Student: The target is an AsnC family protein from Shimia.

Target sequence: MTTCVFIQIRCKPGTTYRVAEEIALKEIHSELHSTSGDYDLLMKLYIPDGEDVGKFINQHMLDIPNIERTLTTLTFKAF

Starting binder: DMSILEFLALFSQHIKQRTRALIRQGKVREARELAERGFRVFKKTALRQIAEAPETGTSERALIQVRDRGLELFDQAFEAVGEARGR

In silico complex, binder last:
Amino acid sequence: MTTCVFIQIRCKPGTTYRVAEEIALKEIHSELHSTSGDYDLLMKLYIPDGEDVGKFINQHMLDIPNIERTLTTLTFKAF
Amino acid sequence: DMSILEFLALFSQHIKQRTRALIRQGKVREARELAERGFRVFKKTALRQIAEAPETGTSERALIQVRDRGLELFDQAFEAVGEARGR
Repeated sequence: MTTCVFIQIRCKPGTTYRVAEEIALKEIHSELHSTSGDYDLLMKLYIPDGEDVGKFINQHMLDIPNIERTLTTLTFKAF
Repeated sequence: DMSILEFLALFSQHIKQRTRALIRQGKVREARELAERGFRVFKKTALRQIAEAPETGTSERALIQVRDRGLELFDQAFEAVGEARGR
């Protein structure tokens, strides 16, 4: 059973393209959106069965430069 | 705010630049892998955006133009990799 996760990403000013490029090259997201408000990007992804959610996210995201803040939302059921 | 046209144009340009930089460092296998991954991402994104253009309001003609320019840039990146491997 895969876990669906949403990550809001705030980028350093002027760097949203660079962050989006690095995320795209990771090929882990199902959706990637530019957003308004306090965050710049919204990523939807599915964590593979048997993976630790926090470890999977850190493994792919920690080396991406120019990220100021993330907010991760785990989901449990879609209705 | 970043438009999808701007993203596609910059993505293809930047991947070509990074591929050439890796070749200059002698990292030809890494350059090929980057170009292949970038091409896969670019094709998938461009195809989806063109298919969805009526719903999103983005000009299909502009998307096709950006796609075609990006395809040229990827051809150049793969050509550079091939020349480096033959040396």

All structures and outcomes here are computed by a prediction model, not measured.

What happens when binder Arg37, which rests against target Leu25 and Glu27, changes to Met?

Tutor: Predicted affinity falls sharply, and the binder cannot be placed reliably. Losing a positive charge beside Glu27 may contribute.

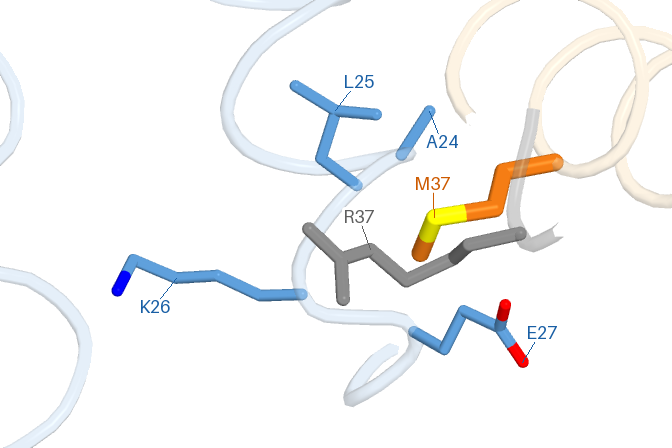
Arg37 to Met near target Leu25 and Glu27, with the old side chain gray, the new one orange and target residues blue. These views use one predicted model apiece and draw its polar contacts as dashes; the description keeps to bonds found in a majority of the models.

Student: And Arg37 to Tyr, at that same second-helix site?

Tutor: It is far inferior by the score, with no dependable binding arrangement. A ring apparently cannot replace the flexible, charged chain.

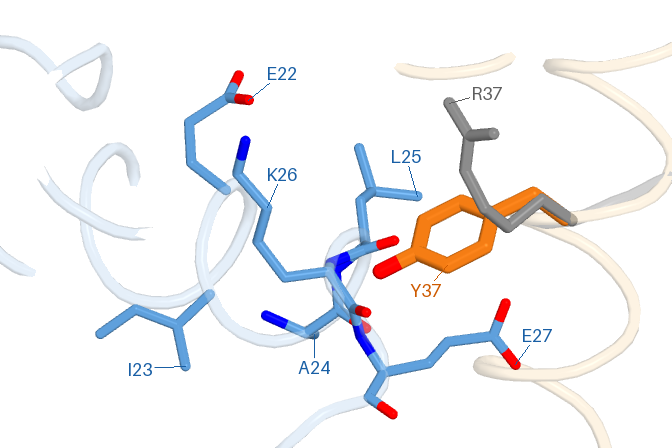
Arg37 to Tyr, overlaid on the earlier pose near target Leu25 and Glu27.

Student: What about Arg18 to Ile with Val41 to Ala?

Tutor: Binder Arg18 forms salt bridges with target Glu21 and Glu22, while Val41 meets target Ala24 and Glu27. Predicted affinity falls steeply and placement becomes uncertain. Lost charge pairing or reduced packing could be responsible.

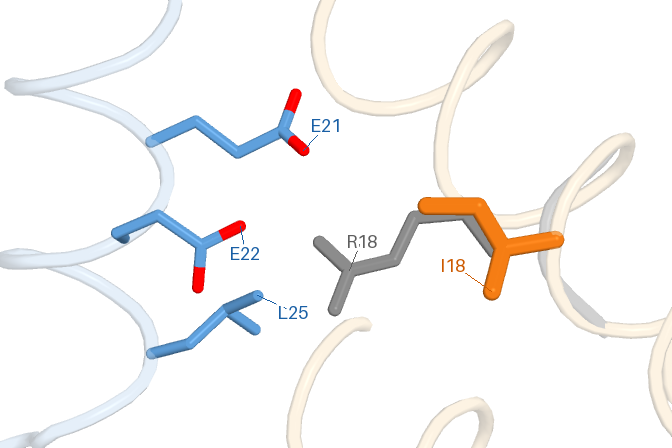
Arg18 to Ile, overlaid on the earlier pose near target Glu21 and Glu22.

Student: Suppose the mutation is Arg37 to Pro, again beside target Leu25 and Glu27?

Tutor: That variant is far inferior by the score and yields no convincing complex. Proline removes the charge and probably disturbs the helix too.

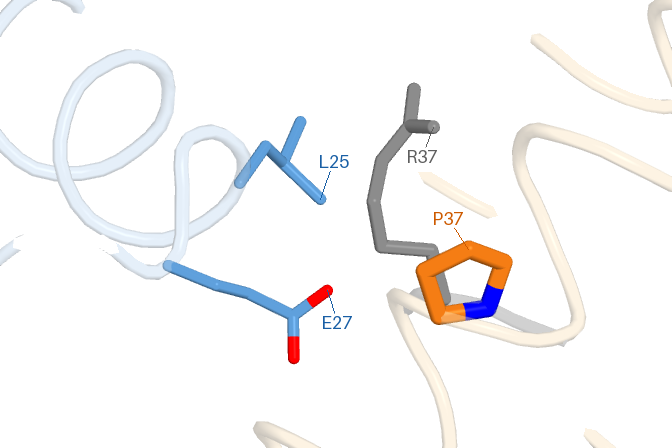
Arg37 to Pro, overlaid on the earlier pose near target Leu25 and Glu27.

Student: How about Met2 to Arg with Phe11 to Ile?

Tutor: Met2, in the binder's opening loop, lies against target Tyr17. Phe11, in its first helix, has a backbone hydrogen bond with Tyr17 and covers target Glu21 and Leu25. Predicted affinity falls greatly, leaving no reliable pose. Either mutation might spoil nonpolar packing.

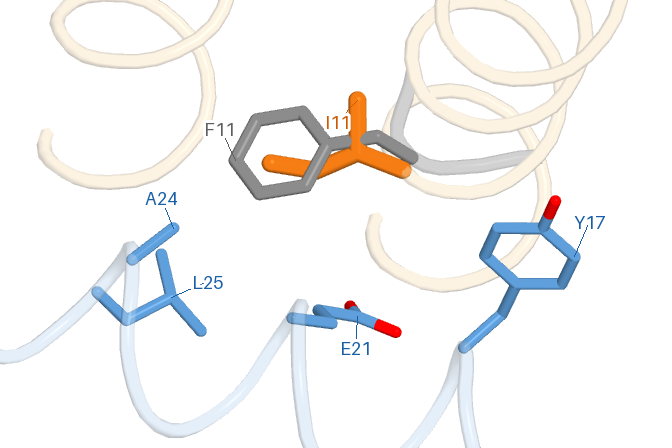
Phe11 to Ile near target Tyr17, Glu21 and Leu25.

Student: Binder Asp1 hydrogen-bonds to target Ser34. What does Asp1 to Ser do?

Tutor: Predicted affinity rises, and this becomes the template for subsequent mutations. Ser1 only grazes Ser34, but binder Met2 gains a backbone hydrogen bond to it, suggesting that the loop settles better against that target strand.

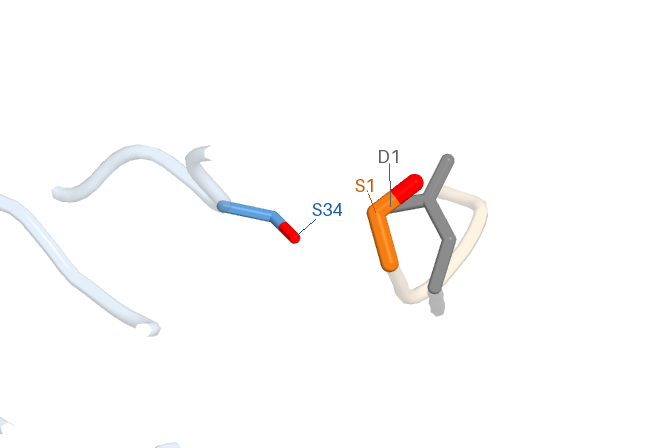
Asp1 to Ser near target Ser34.

Student: What about Phe7 to Met with Leu10 to Ala?

Tutor: Both binder residues contact target Tyr17, Leu10 with a backbone hydrogen bond, and Phe7 also reaches target Ala20. The pair is far inferior by the score. Both replacements still meet Tyr17, with the backbone bond now at Met7, but the Ala20 contact disappears. Links elsewhere to target Ser34, Glu21 and Leu25 also go, so the smaller side chains may let the binder shift.

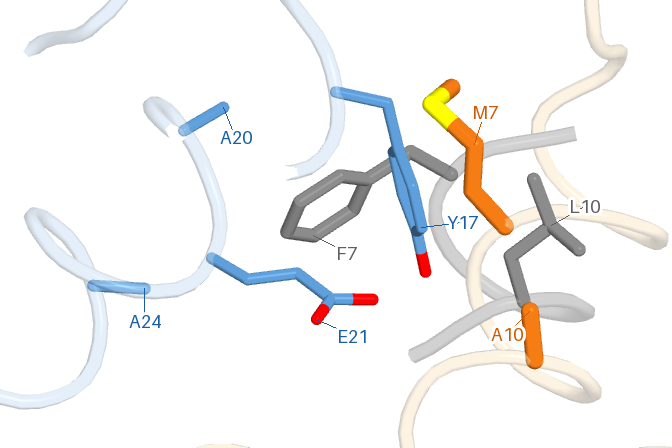
Phe7 to Met and Leu10 to Ala near target Tyr17 and Ala20.

Student: And Phe11 to Ala with Arg37 to Met?

Tutor: Both original residues touch target Leu25, and in this template Arg37 hydrogen-bonds to its backbone. Predicted affinity falls heavily, without a trustworthy pose. Arg37 to Met was already damaging alone, so the cost of removing the ring is unclear.

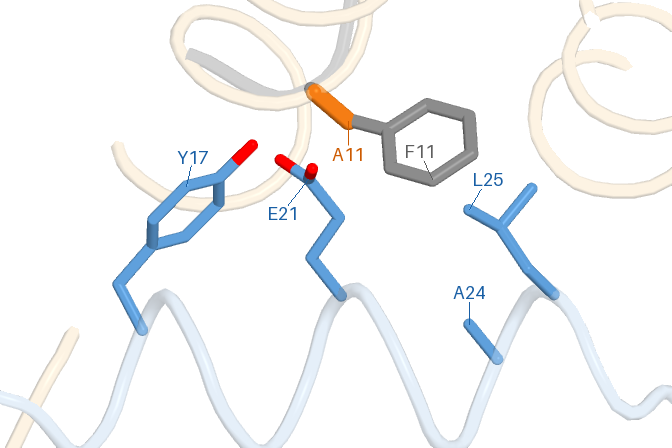
Phe11 to Ala, overlaid on the earlier pose near target Glu21 and Leu25.

Student: What follows from Ile15 to Gln with Arg18 to Met?

Tutor: Binder Ile15 sits against target Leu25, and binder Arg18 pairs with target Glu21 and Glu22. By the score this is far inferior, and its placement is unresolved. Added polarity beside the leucine and lost salt bridges are both plausible causes.

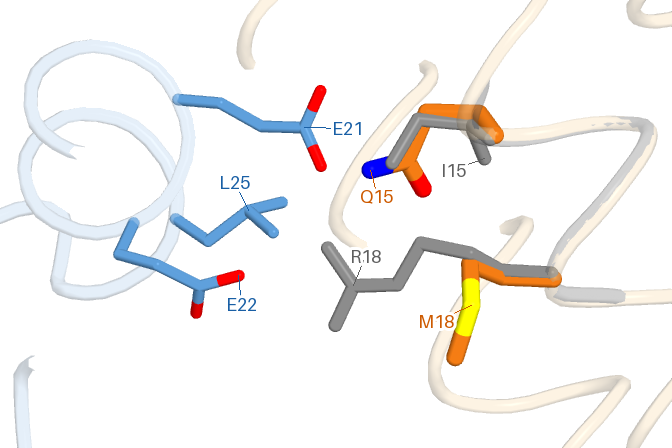
Ile15 to Gln and Arg18 to Met, overlaid on the earlier pose near target Glu21, Glu22 and Leu25.

Student: What about Leu47 to Ala with Arg48 to Lys, where neither second-helix residue consistently touches the target?

Tutor: Predicted affinity rises, and both mutations join the template. Lys48 brushes target Ser30 and Glu31, while binder Ile15 gains contact with target Glu21. Lysine may suit that polar strand, though neither mutation can be credited separately.

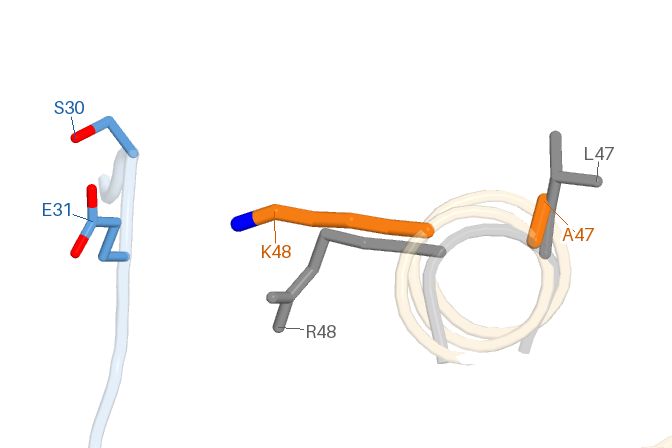
Leu47 to Ala and Arg48 to Lys with target Ser30 and Glu31.

Student: How does Phe11 to Trp fare, where the binder's ring covers target Glu21 and Leu25?

Tutor: It is far inferior by the score. Trp11 adds target Ala24, and the binder's opening residues gain contacts, but binder positions 10 and 11 lose their backbone bonds to target Tyr17. His14 and Ile15 of the binder lose some packing too. The larger ring probably displaces the helix.

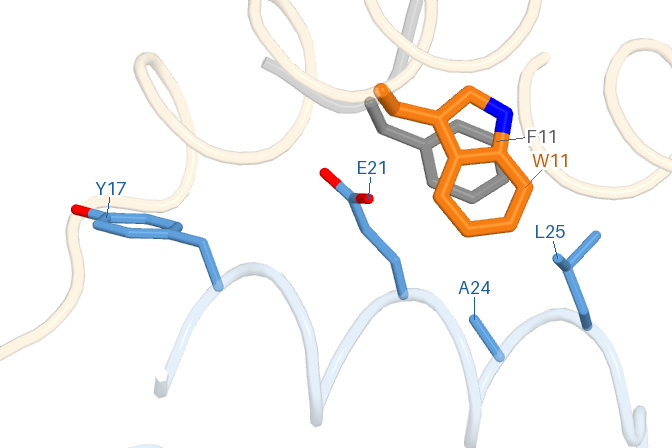
Phe11 to Trp near target Tyr17, Glu21, Ala24 and Leu25.

Student: And Met2 to His with Phe11 to Arg?

Tutor: Binder Met2 engages target Tyr17 and Ser34, while Phe11 spans target Tyr17, Glu21 and Leu25. Predicted affinity falls drastically, with no well-defined complex. These sites seem to prefer nonpolar side chains, although the effects cannot be separated.

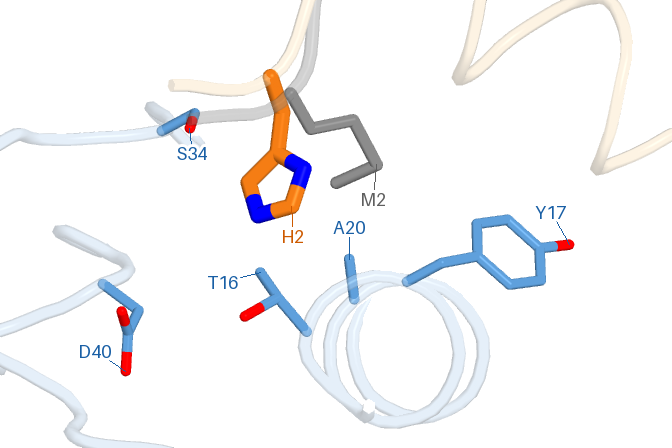
Met2 to His, overlaid on the earlier pose near target Tyr17 and Ser34.

Student: What about His14 to Arg with Arg20 to Leu?

Tutor: Binder His14 touches the target's Tyr17, Arg18 and Glu21, hydrogen-bonding to the latter two; binder Arg20 has no stable contact. Predicted affinity is about unchanged, so the template stays. Arg14 keeps Tyr17 and forms a salt bridge with Glu21, perhaps an even trade.

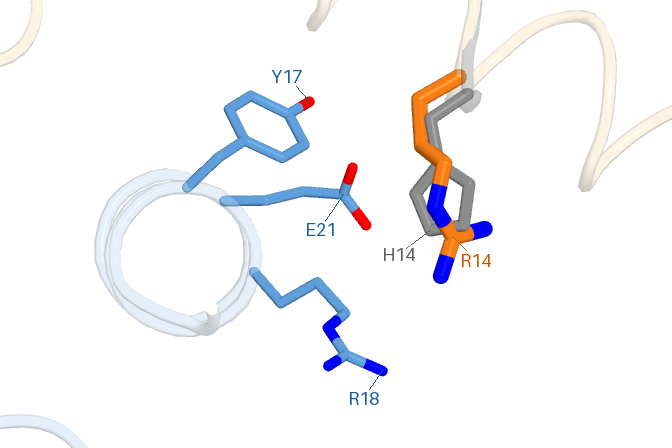
His14 to Arg near target Tyr17, Arg18 and Glu21.

Student: Suppose Arg20 to Leu comes with Gln49 to Ala, another binder position without lasting target contact?

Tutor: This variant is superior by the score and becomes the template. Neither new residue engages the target, so contacts do not explain the gain. Both suit helices and might stabilize the binder's fold.

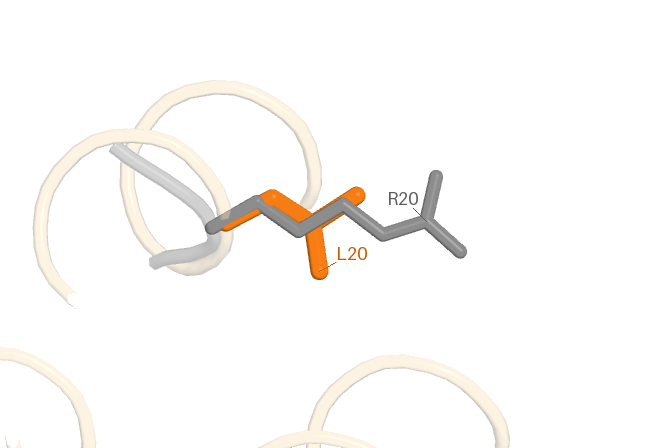
Arg20 to Leu, with no target residue close enough to show.

Student: What happens with Phe11 to Tyr and His14 to Leu?

Tutor: Both original residues engage target Tyr17 and Glu21, and Phe11 also covers target Leu25. Predicted affinity falls sharply, and no reliable arrangement emerges. Burying a hydroxyl could be costly, as could losing the histidine's hydrogen bond to Glu21.

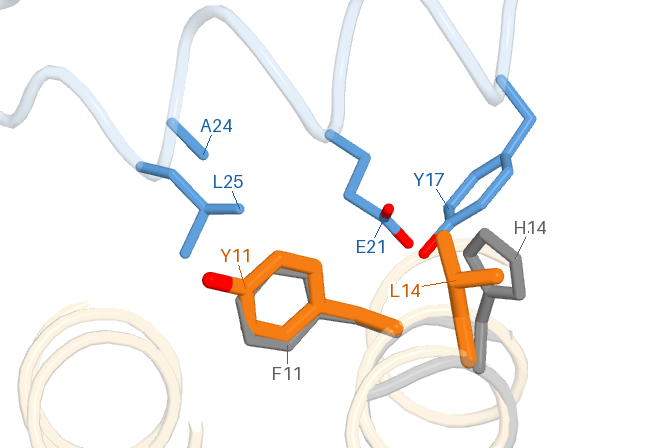
Phe11 to Tyr and His14 to Leu, overlaid on the earlier pose near target Tyr17, Glu21 and Leu25.

Student: And Met2 to Trp, where the binder meets target Tyr17 and Ser34?

Tutor: By the score it is far inferior. Trp2 retains those partners and adds target Thr16 and Ala20, while binder His14 loses Tyr17. The contacts hardly explain so large a drop, though the bulk may strain the fit.

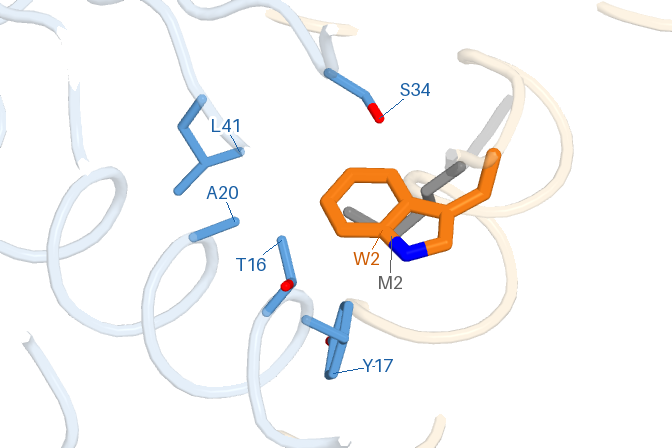
Met2 to Trp near target Thr16, Tyr17, Ala20 and Ser34.

Student: Binder Phe7 lies against target Tyr17 and Ala20. What about Phe7 to His?

Tutor: Predicted affinity falls a long way. His7 scarcely reaches Tyr17, and binder Met2 loses its backbone bond to target Ser34. A smaller, more polar ring probably covers this patch poorly.

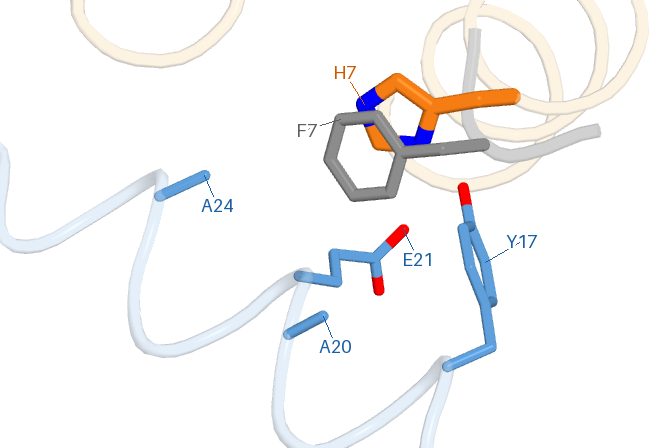
Phe7 to His near target Tyr17 and Ala20.

Student: What about Phe7 to Val at that patch, together with Arg40 to Lys?

Tutor: Binder Arg40 makes a salt bridge with target Glu27. The variant is far inferior by the score, with its position uncertain. Valine may be too small, or lysine may pair less well despite keeping the charge.

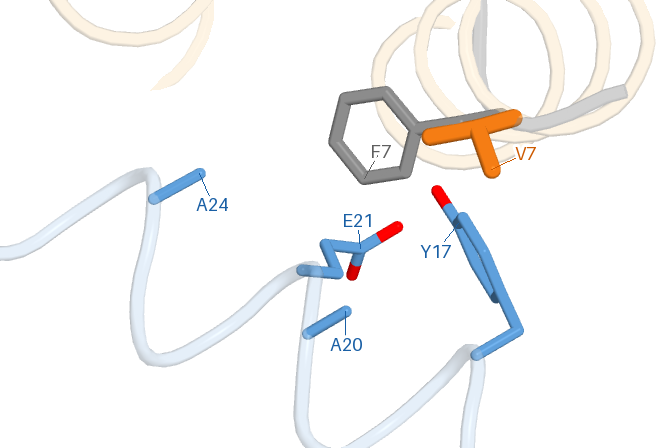
Phe7 to Val, overlaid on the earlier pose near target Tyr17 and Ala20.

Student: And His14 to Ser with Glu60 to Lys?

Tutor: Binder His14 contacts target Tyr17 and Glu21; Glu60, in the binder's third helix, has no regular target partner. Predicted affinity holds roughly level, and the template is retained. Binder Ile15 loses Glu21, but Ser14 still touches Tyr17 and hydrogen-bonds to Glu21, which may suffice.

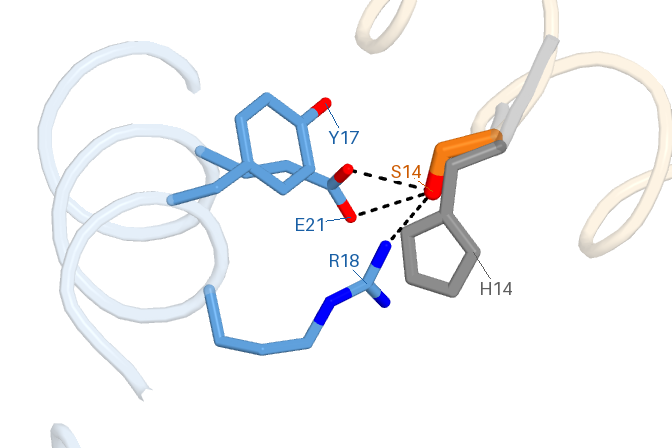
His14 to Ser near target Tyr17, Arg18 and Glu21.

Student: Which design is best overall?

Tutor: The one carrying Asp1 to Ser, Arg20 to Leu, Leu47 to Ala, Arg48 to Lys and Gln49 to Ala. Its predicted affinity is far above the start's, and its confidently modelled interface includes a hydrogen bond from binder Lys48 to the backbone of target Ser30.

Final binder: SMSILEFLALFSQHIKQRTLALIRQGKVREARELAERGFRVFKKTAAKAIAEAPETGTSERALIQVRDRGLELFDQAFEAVGEARGR

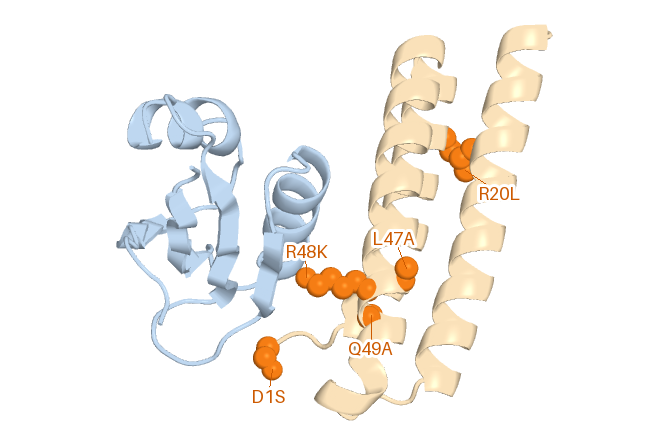
The final complex, with the target pale blue, the binder pale orange and side chains differing from the start as orange spheres.

Student: What does this target want from a binder?

Tutor: The predictions favor closely fitted nonpolar side chains along the target helix from Tyr17 to Leu25. On the binder, that means Met2, Phe7 and Leu10 around target Tyr17, then Phe11, Ile15 and Leu34 around target Leu25, and Val41 against target Ala24.

They also favor positive charge facing the target's acids, with binder Arg18 at Glu21 and Glu22, and binder Arg37 and Arg40 near Glu27. Several of these positions change only in pairs, and Leu34 never changes, so their individual importance is less certain. Binder position 14 appears to accept different polar residues that bond to target Glu21.

Avoid replacing binder Arg37, shrinking Phe7 or putting tryptophan at positions 2 or 11, where extra contacts come with lower predicted affinity. The favored mutations lie at the edge of the interface or away from it and leave its central side chains intact.